The target is a peptidase inhibitor I78 family protein from Pseudomonas.

Target sequence: MNNEEAKAALAKLIGCEYTEATKAEITKLTGRARVVGPTDASTMEIDESRIHVLAGGNGVITGFRFG

Starting antibody Fv, numbered sequentially along VH and VL: VH: QVQLVQSGAEVKKPGSSVKVSCKASGGSISKSAIGWVRQAPGQGLEWVGSVVPRLGVINYARKFQGRVTITADKSSNIAYMELTSLRFEDTAVYYCARGMEEVVGGVVDYDVFDFEVWGQGTTVTVSS VL: QSALTQPPSASGSPGQSVTISCTGTYNDIGGDNYVSWYQQHAGKVPKLMIFEVSKRPSGVPDRFSGSKSGNTASLTVSGLQAEDEADYYCSSLLDNLGRLVFGGGTKLTVL

All structures and outcomes here come from computational prediction, not from experiment.

## Mutant 1

What does VH Val52Asp/Gly56Tyr do in CDR-H2?

Result: Predicted binding is weaker, so the starting design remains the reference. The original residues only graze target Thr62 and Asn58, respectively. The mutant cannot be placed reliably, perhaps because charge or bulk fits poorly here.

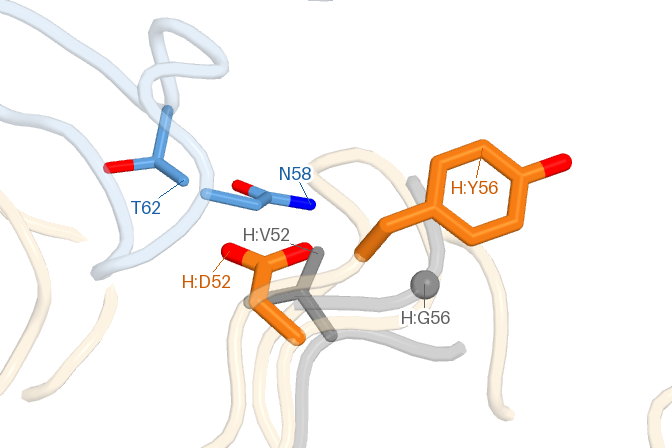
VH Val52Asp/Gly56Tyr overlaid on the reference pose near target Asn58 and Thr62, with old side chains gray, new ones orange and target residues blue. In every panel, a dashed line is a polar contact in that particular model; the description keeps to bonds found in a majority of the models.

## Mutant 2

How does VH Gly99Pro/Val104Ile with VL Tyr34Gly fare?

Result: Predicted binding is about the same, and the reference stays. In CDR-H3, VH Ile104 reaches target Lys7 as well as Ala8, while VH Pro99 makes no lasting contact. Removing the VL Tyr34 ring sacrifices packing against target Arg65 and a hydrogen bond to the Phe66 backbone. Gains and losses may cancel.

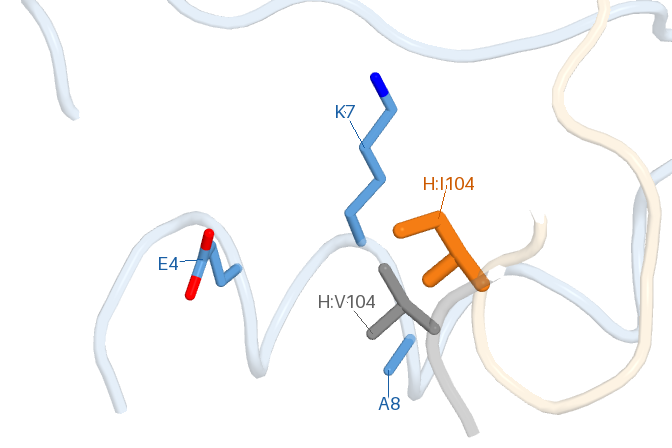
VH Val104Ile beside target Glu4, Lys7 and Ala8.

## Mutant 3

What follows from VH Asp109Phe with VL Tyr26Phe/Gly31Phe?

Result: These mutations are predicted to strengthen binding, and the mutant becomes the reference. VH Phe109 gives up a salt bridge to target Lys7 but lies against Lys7, Ala11 and Ile14. In CDR-L1, VL Phe31 reaches target His52, while VL Phe26 still rests on target Thr43 and Met44 without hydrogen bonding to their backbone. Added nonpolar contact plausibly outweighs the lost polar bonds.

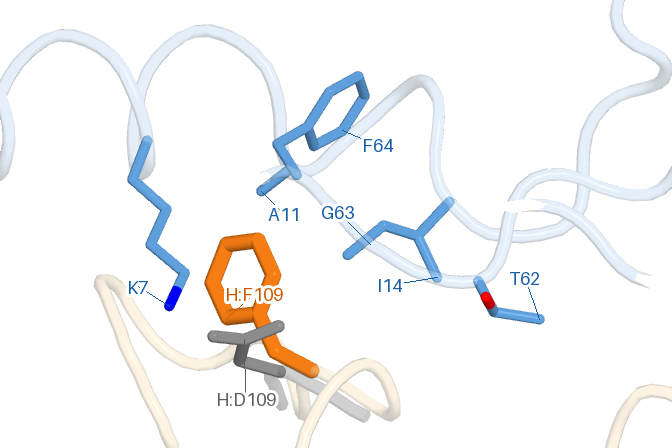
VH Asp109Phe near target Lys7, Ala11, Ile14 and Phe64.

## Mutant 4

What happens with VL Leu93Glu/Asn96Lys/Leu97Tyr in CDR-L3?

Result: The mutant is expected to be a weaker binder. VL Glu93 forms a salt bridge with target Arg65 and VL Tyr97 covers more surface, but the pose shifts. VL Lys96 loses the asparagine's packing against target Pro38 and Leu54 and its hydrogen bonds to Ala55 and Arg65, which may matter more.

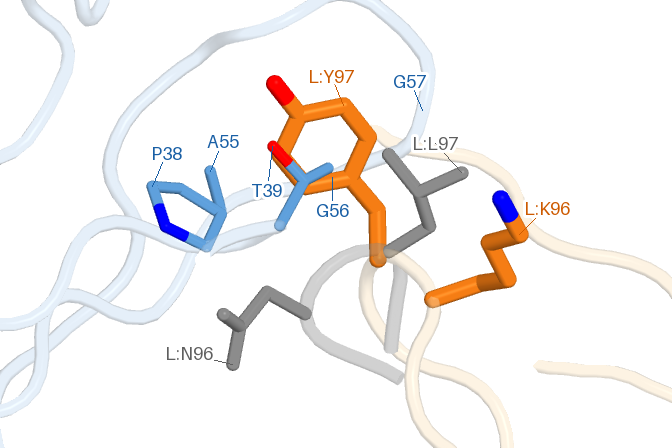
VL Asn96Lys/Leu97Tyr near target Pro38, Thr39 and Ala55, with the reference overlaid on the new pose.

## Mutant 5

How does CDR-H3 respond to VH Val107Trp/Val108Met/Phe109Trp?

Result: The larger side chains are predicted to diminish binding. VH Trp107 trades target Ile14 for Lys12, VH Met108 remains peripheral, and VH Trp109 meets the same residues as phenylalanine. The bulk seems to add little, while VH Leu55 loses target Thr62.

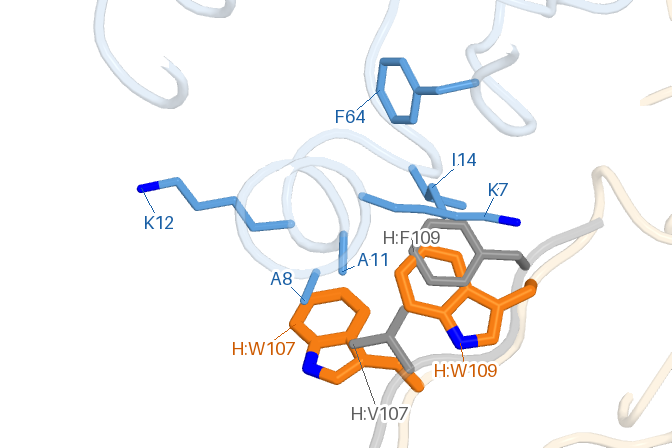
VH Val107Trp/Phe109Trp near target Lys7, Ala11, Lys12 and Ile14.

## Mutant 6

What is the effect of VH Leu55Thr with VL Tyr34Arg?

Result: Predicted binding is far weaker, with no dependable pose. In the reference, VH Leu55 nestles against target Gly15, Val60 and Thr62, and VL Tyr34 against target Arg65. Threonine may cover its patch poorly, and the new arginine may repel Arg65.

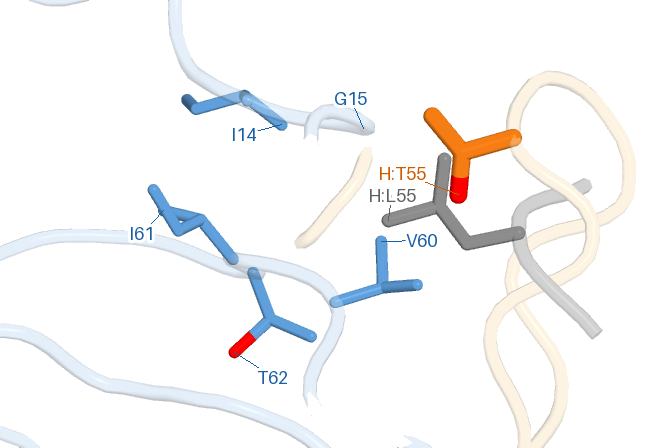
VH Leu55Thr beside target Gly15, Val60 and Thr62.

## Mutant 7

What about VH Asp111Ser with VL Asn96Tyr?

Result: The pair is predicted to weaken binding greatly, leaving the binder's placement uncertain. Serine removes the carboxylate that pairs with target Lys7. Tyrosine may be too large for the asparagine's site by target Pro38 and Leu54. Either mutation could be responsible.

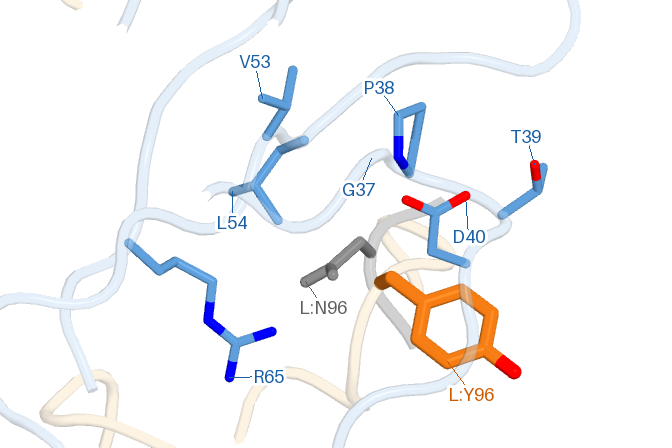
VL Asn96Tyr near target Pro38, Leu54 and Arg65.

## Mutant 8

How does VH Val57Thr with VL Leu93Gln/Asn96Leu compare?

Result: A weaker binder is expected. VH Thr57 keeps valine's contacts and adds target Asn58, and VL Gln93 hydrogen bonds to target Arg65 in place of packing. VL Leu96 retains the backbone bond to target Ala55 but loses the bond to Arg65. Packing grows elsewhere, so the contacts do not clearly explain the decline.

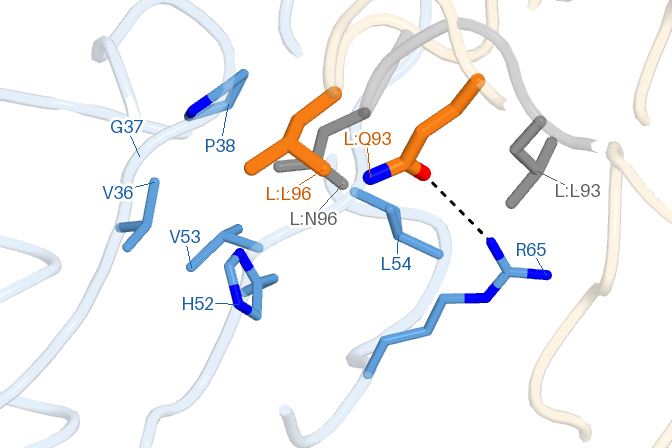
VL Leu93Gln/Asn96Leu near target Pro38, His52, Leu54 and Arg65.

## Mutant 9

What does VH Tyr110Leu/Asp111Ser with VL Tyr34Trp do?

Result: Predicted binding is essentially unchanged, and mutant 3 remains the reference. Both VH positions disengage, losing the salt bridge to target Lys7 and hydrogen bonds to the Thr62 and Phe64 backbone. VL Trp34 adds contact with target His52, perhaps compensating. Since VH Ser111 is tolerated here, VL Asn96Tyr looks the likelier problem in mutant 7.

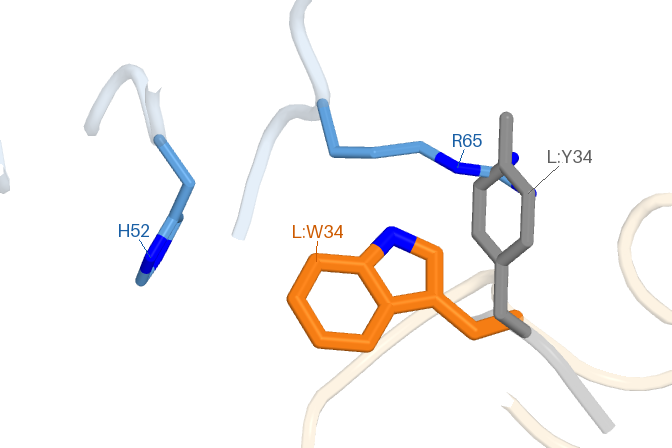
VL Tyr34Trp beside target His52 and Arg65.

## Mutant 10

What comes of VL Tyr34Pro/Asp95Phe/Asn96Ala?

Result: The combination is predicted to diminish binding. VL Pro34 still touches target Arg65 and VL Phe95 gains target His52, but VL Ala96 merely brushes target Pro38. Losing the asparagine's hydrogen bonds probably contributes, as may the broken salt bridge between VL Asp32 and target Arg65.

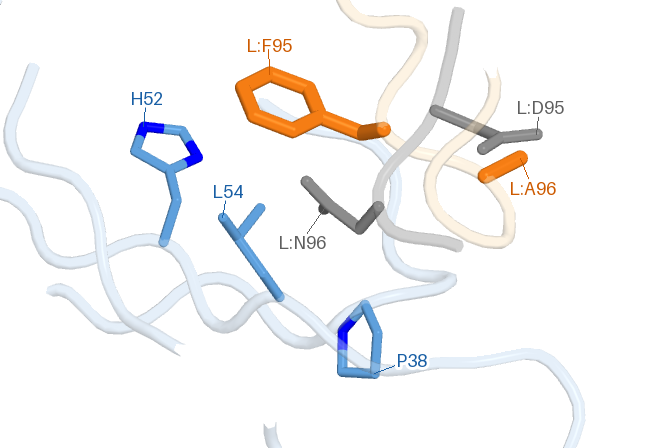
VL Asp95Phe/Asn96Ala near target Pro38, His52 and Leu54, with the reference overlaid on the new pose.

## Mutant 11

How does VH Leu55Arg/Tyr110Arg fare?

Result: It is expected to be a much weaker binder, and no reliable pose emerges. Both original residues meet target Thr62, leucine by packing and tyrosine through a backbone hydrogen bond. Long, charged side chains probably suit this uncharged patch poorly.

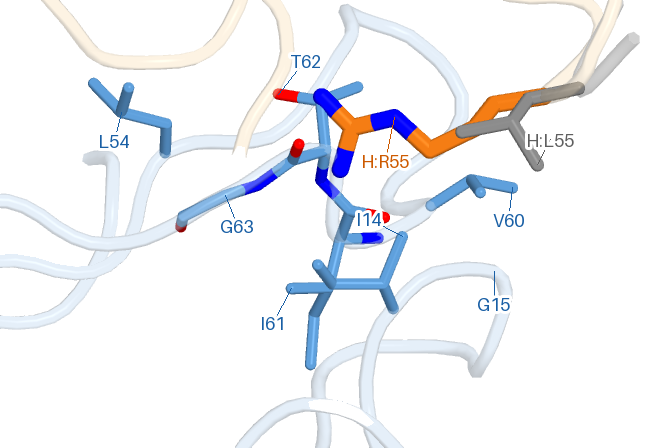
VH Leu55Arg overlaid on the reference pose near target Gly15, Val60 and Thr62.

## Mutant 12

What happens with VH Val52Ile/Gly105Asn?

Result: The pair is predicted to boost binding and joins the reference. Neither original residue holds a steady contact. VH Ile52, one carbon larger, now rests against target Thr62, while VH Asn105 skims target Ala8 and Ala11. Both may fill small gaps, and VL Phe26 also gains target Ile46.

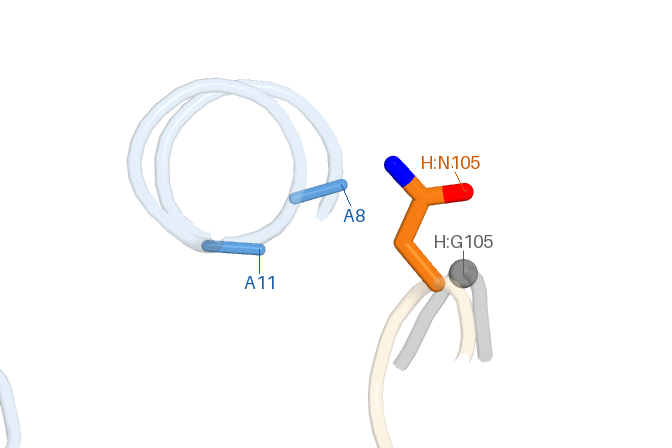
VH Gly105Asn beside target Ala8 and Ala11.

## Mutant 13

What do the reversions VH Asn105Gly and VL Phe26Tyr do?

Result: Predicted binding is weaker. VH Gly105 loses the light contact with the target helix. VL Tyr26 hydrogen bonds to target Arg50 and the Glu45 backbone but gives up packing against Glu45 and Ile46. CDR-H3 also loses contacts with target Ile14, Thr62 and Phe64, and the new bonds apparently cannot compensate.

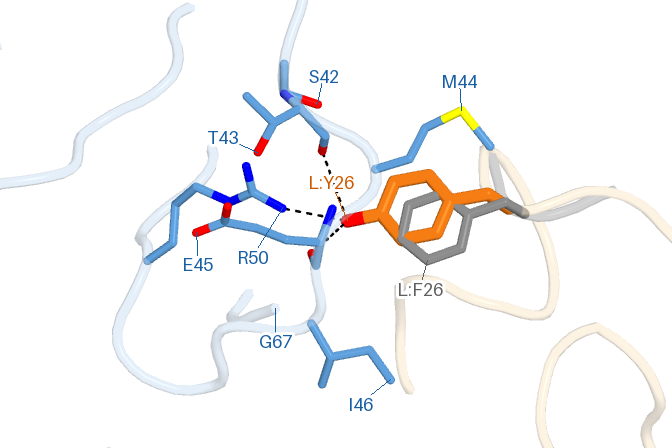
VL Phe26Tyr near target Met44, Glu45, Ile46 and Arg50.

## Mutant 14

How does VL Phe31Tyr/Leu93Ile compare?

Result: These mutations are predicted to weaken binding. VL Tyr31 keeps target His52 but loses Arg65 and Gly67, and VL Ile93 scarcely reaches target Arg65, where leucine sits firmly. Packing around this arginine seems sensitive to an added hydroxyl, a moved branch, or both.

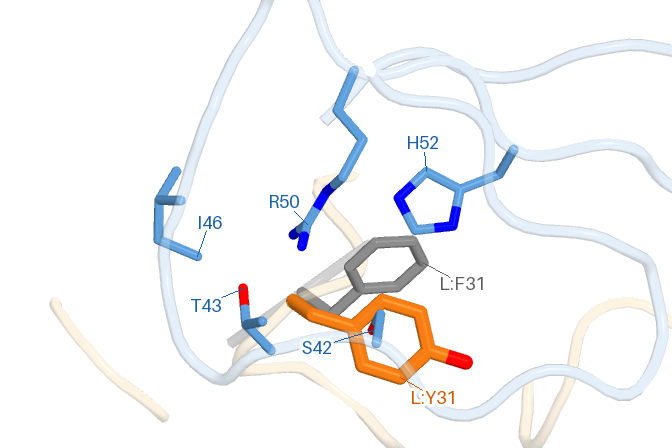
VL Phe31Tyr near target Ile46, Arg50 and His52, with the reference overlaid on the new pose.

## Mutant 15

What follows from VH Val57Asn with VL Asn96Trp?

Result: This mutant is expected to be a weaker binder. VH Asn57 swaps packing against target Val60 for hydrogen bonds to its backbone and to Asn58. VL Trp96 hydrogen bonds to target His52 instead of Arg65. Its bulk may displace neighbors, since VL Leu97 loses target Pro38 and Thr39, and VL Phe31 loses target Arg65.

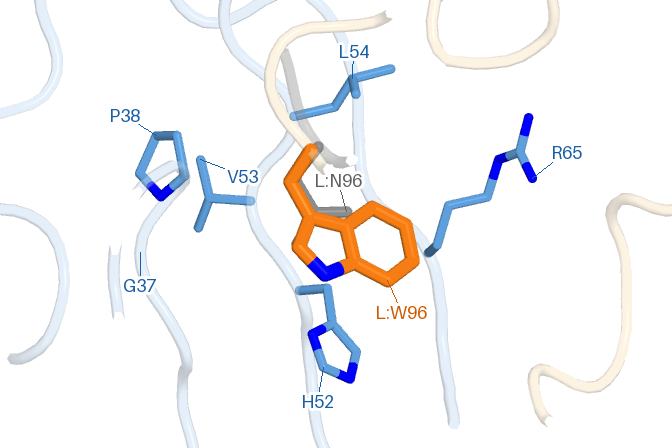
VL Asn96Trp near target Pro38, His52, Leu54 and Arg65.

## Mutant 16

What is the effect of VH Gly99Thr with VL Tyr34Gly?

Result: Predicted binding is stronger, making this the reference. Neither new residue steadily touches the target, and the tyrosine's contact with target Arg65 disappears. The benefit may be indirect, as VH Asp111 gains packing against target Phe64 and a hydrogen bond to its backbone. Mutant 2 also carries VL Gly34 without a net gain, so context appears to matter.

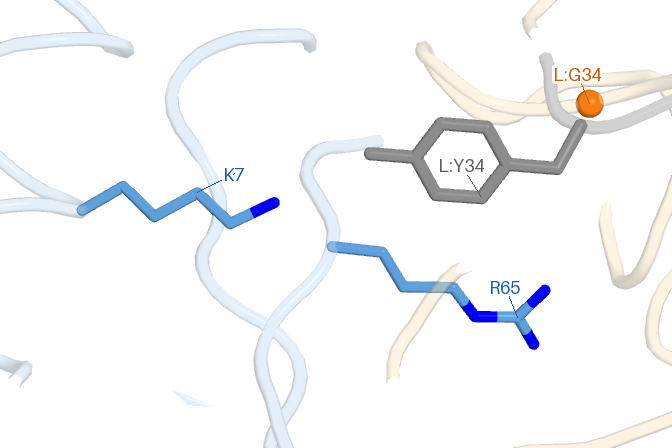
VL Tyr34Gly with target Lys7 and Arg65.

## What the target wants

The best design is mutant 16, whose predicted binding is far stronger than the starting design's. It carries VH Val52Ile/Gly99Thr/Gly105Asn/Asp109Phe and VL Tyr26Phe/Gly31Phe/Tyr34Gly.

Final sequence: VH: QVQLVQSGAEVKKPGSSVKVSCKASGGSISKSAIGWVRQAPGQGLEWVGSVIPRLGVINYARKFQGRVTITADKSSNIAYMELTSLRFEDTAVYYCARTMEEVVNGVVFYDVFDFEVWGQGTTVTVSS VL: QSALTQPPSASGSPGQSVTISCTGTFNDIGFDNGVSWYQQHAGKVPKLMIFEVSKRPSGVPDRFSGSKSGNTASLTVSGLQAEDEADYYCSSLLDNLGRLVFGGGTKLTVL

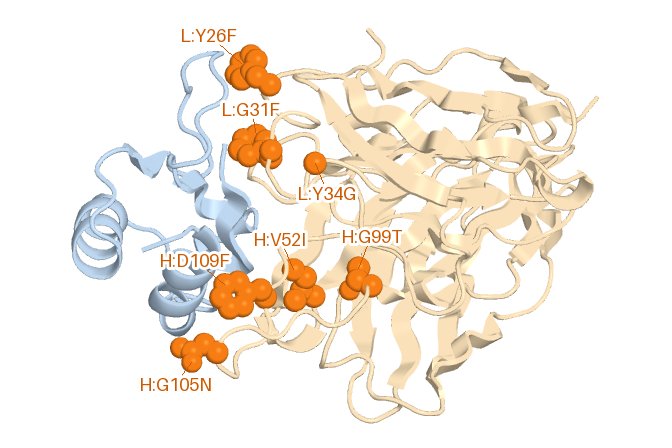
The final complex, with target pale blue, binder pale orange and side chains that differ from the start as orange spheres.

Because mutations come in groups, individual preferences are inferences. The predictions favor aliphatic side chains at VH 52, 55 and 57 against the target strand bearing Val60 and Thr62. Along the target surface from Lys7 to Ile14, they favor VH Asn105, Val107 and Phe109. Acidic VH Glu102 and Asp111 pair with target Lys7, though each salt bridge is lost in a mutant that fares about as well as its reference.

Around target Pro38, His52 and Arg65, the predictions favor VL Phe31, Leu93 and especially the compact, hydrogen-bonding VL Asn96, with VL Phe26 against target Met44. VL 34 needs no ring. They disfavor polar or charged replacements in the CDR-H2 patch, extra bulk across VH 107 to 109, and every tested replacement of VL Leu93 or Asn96.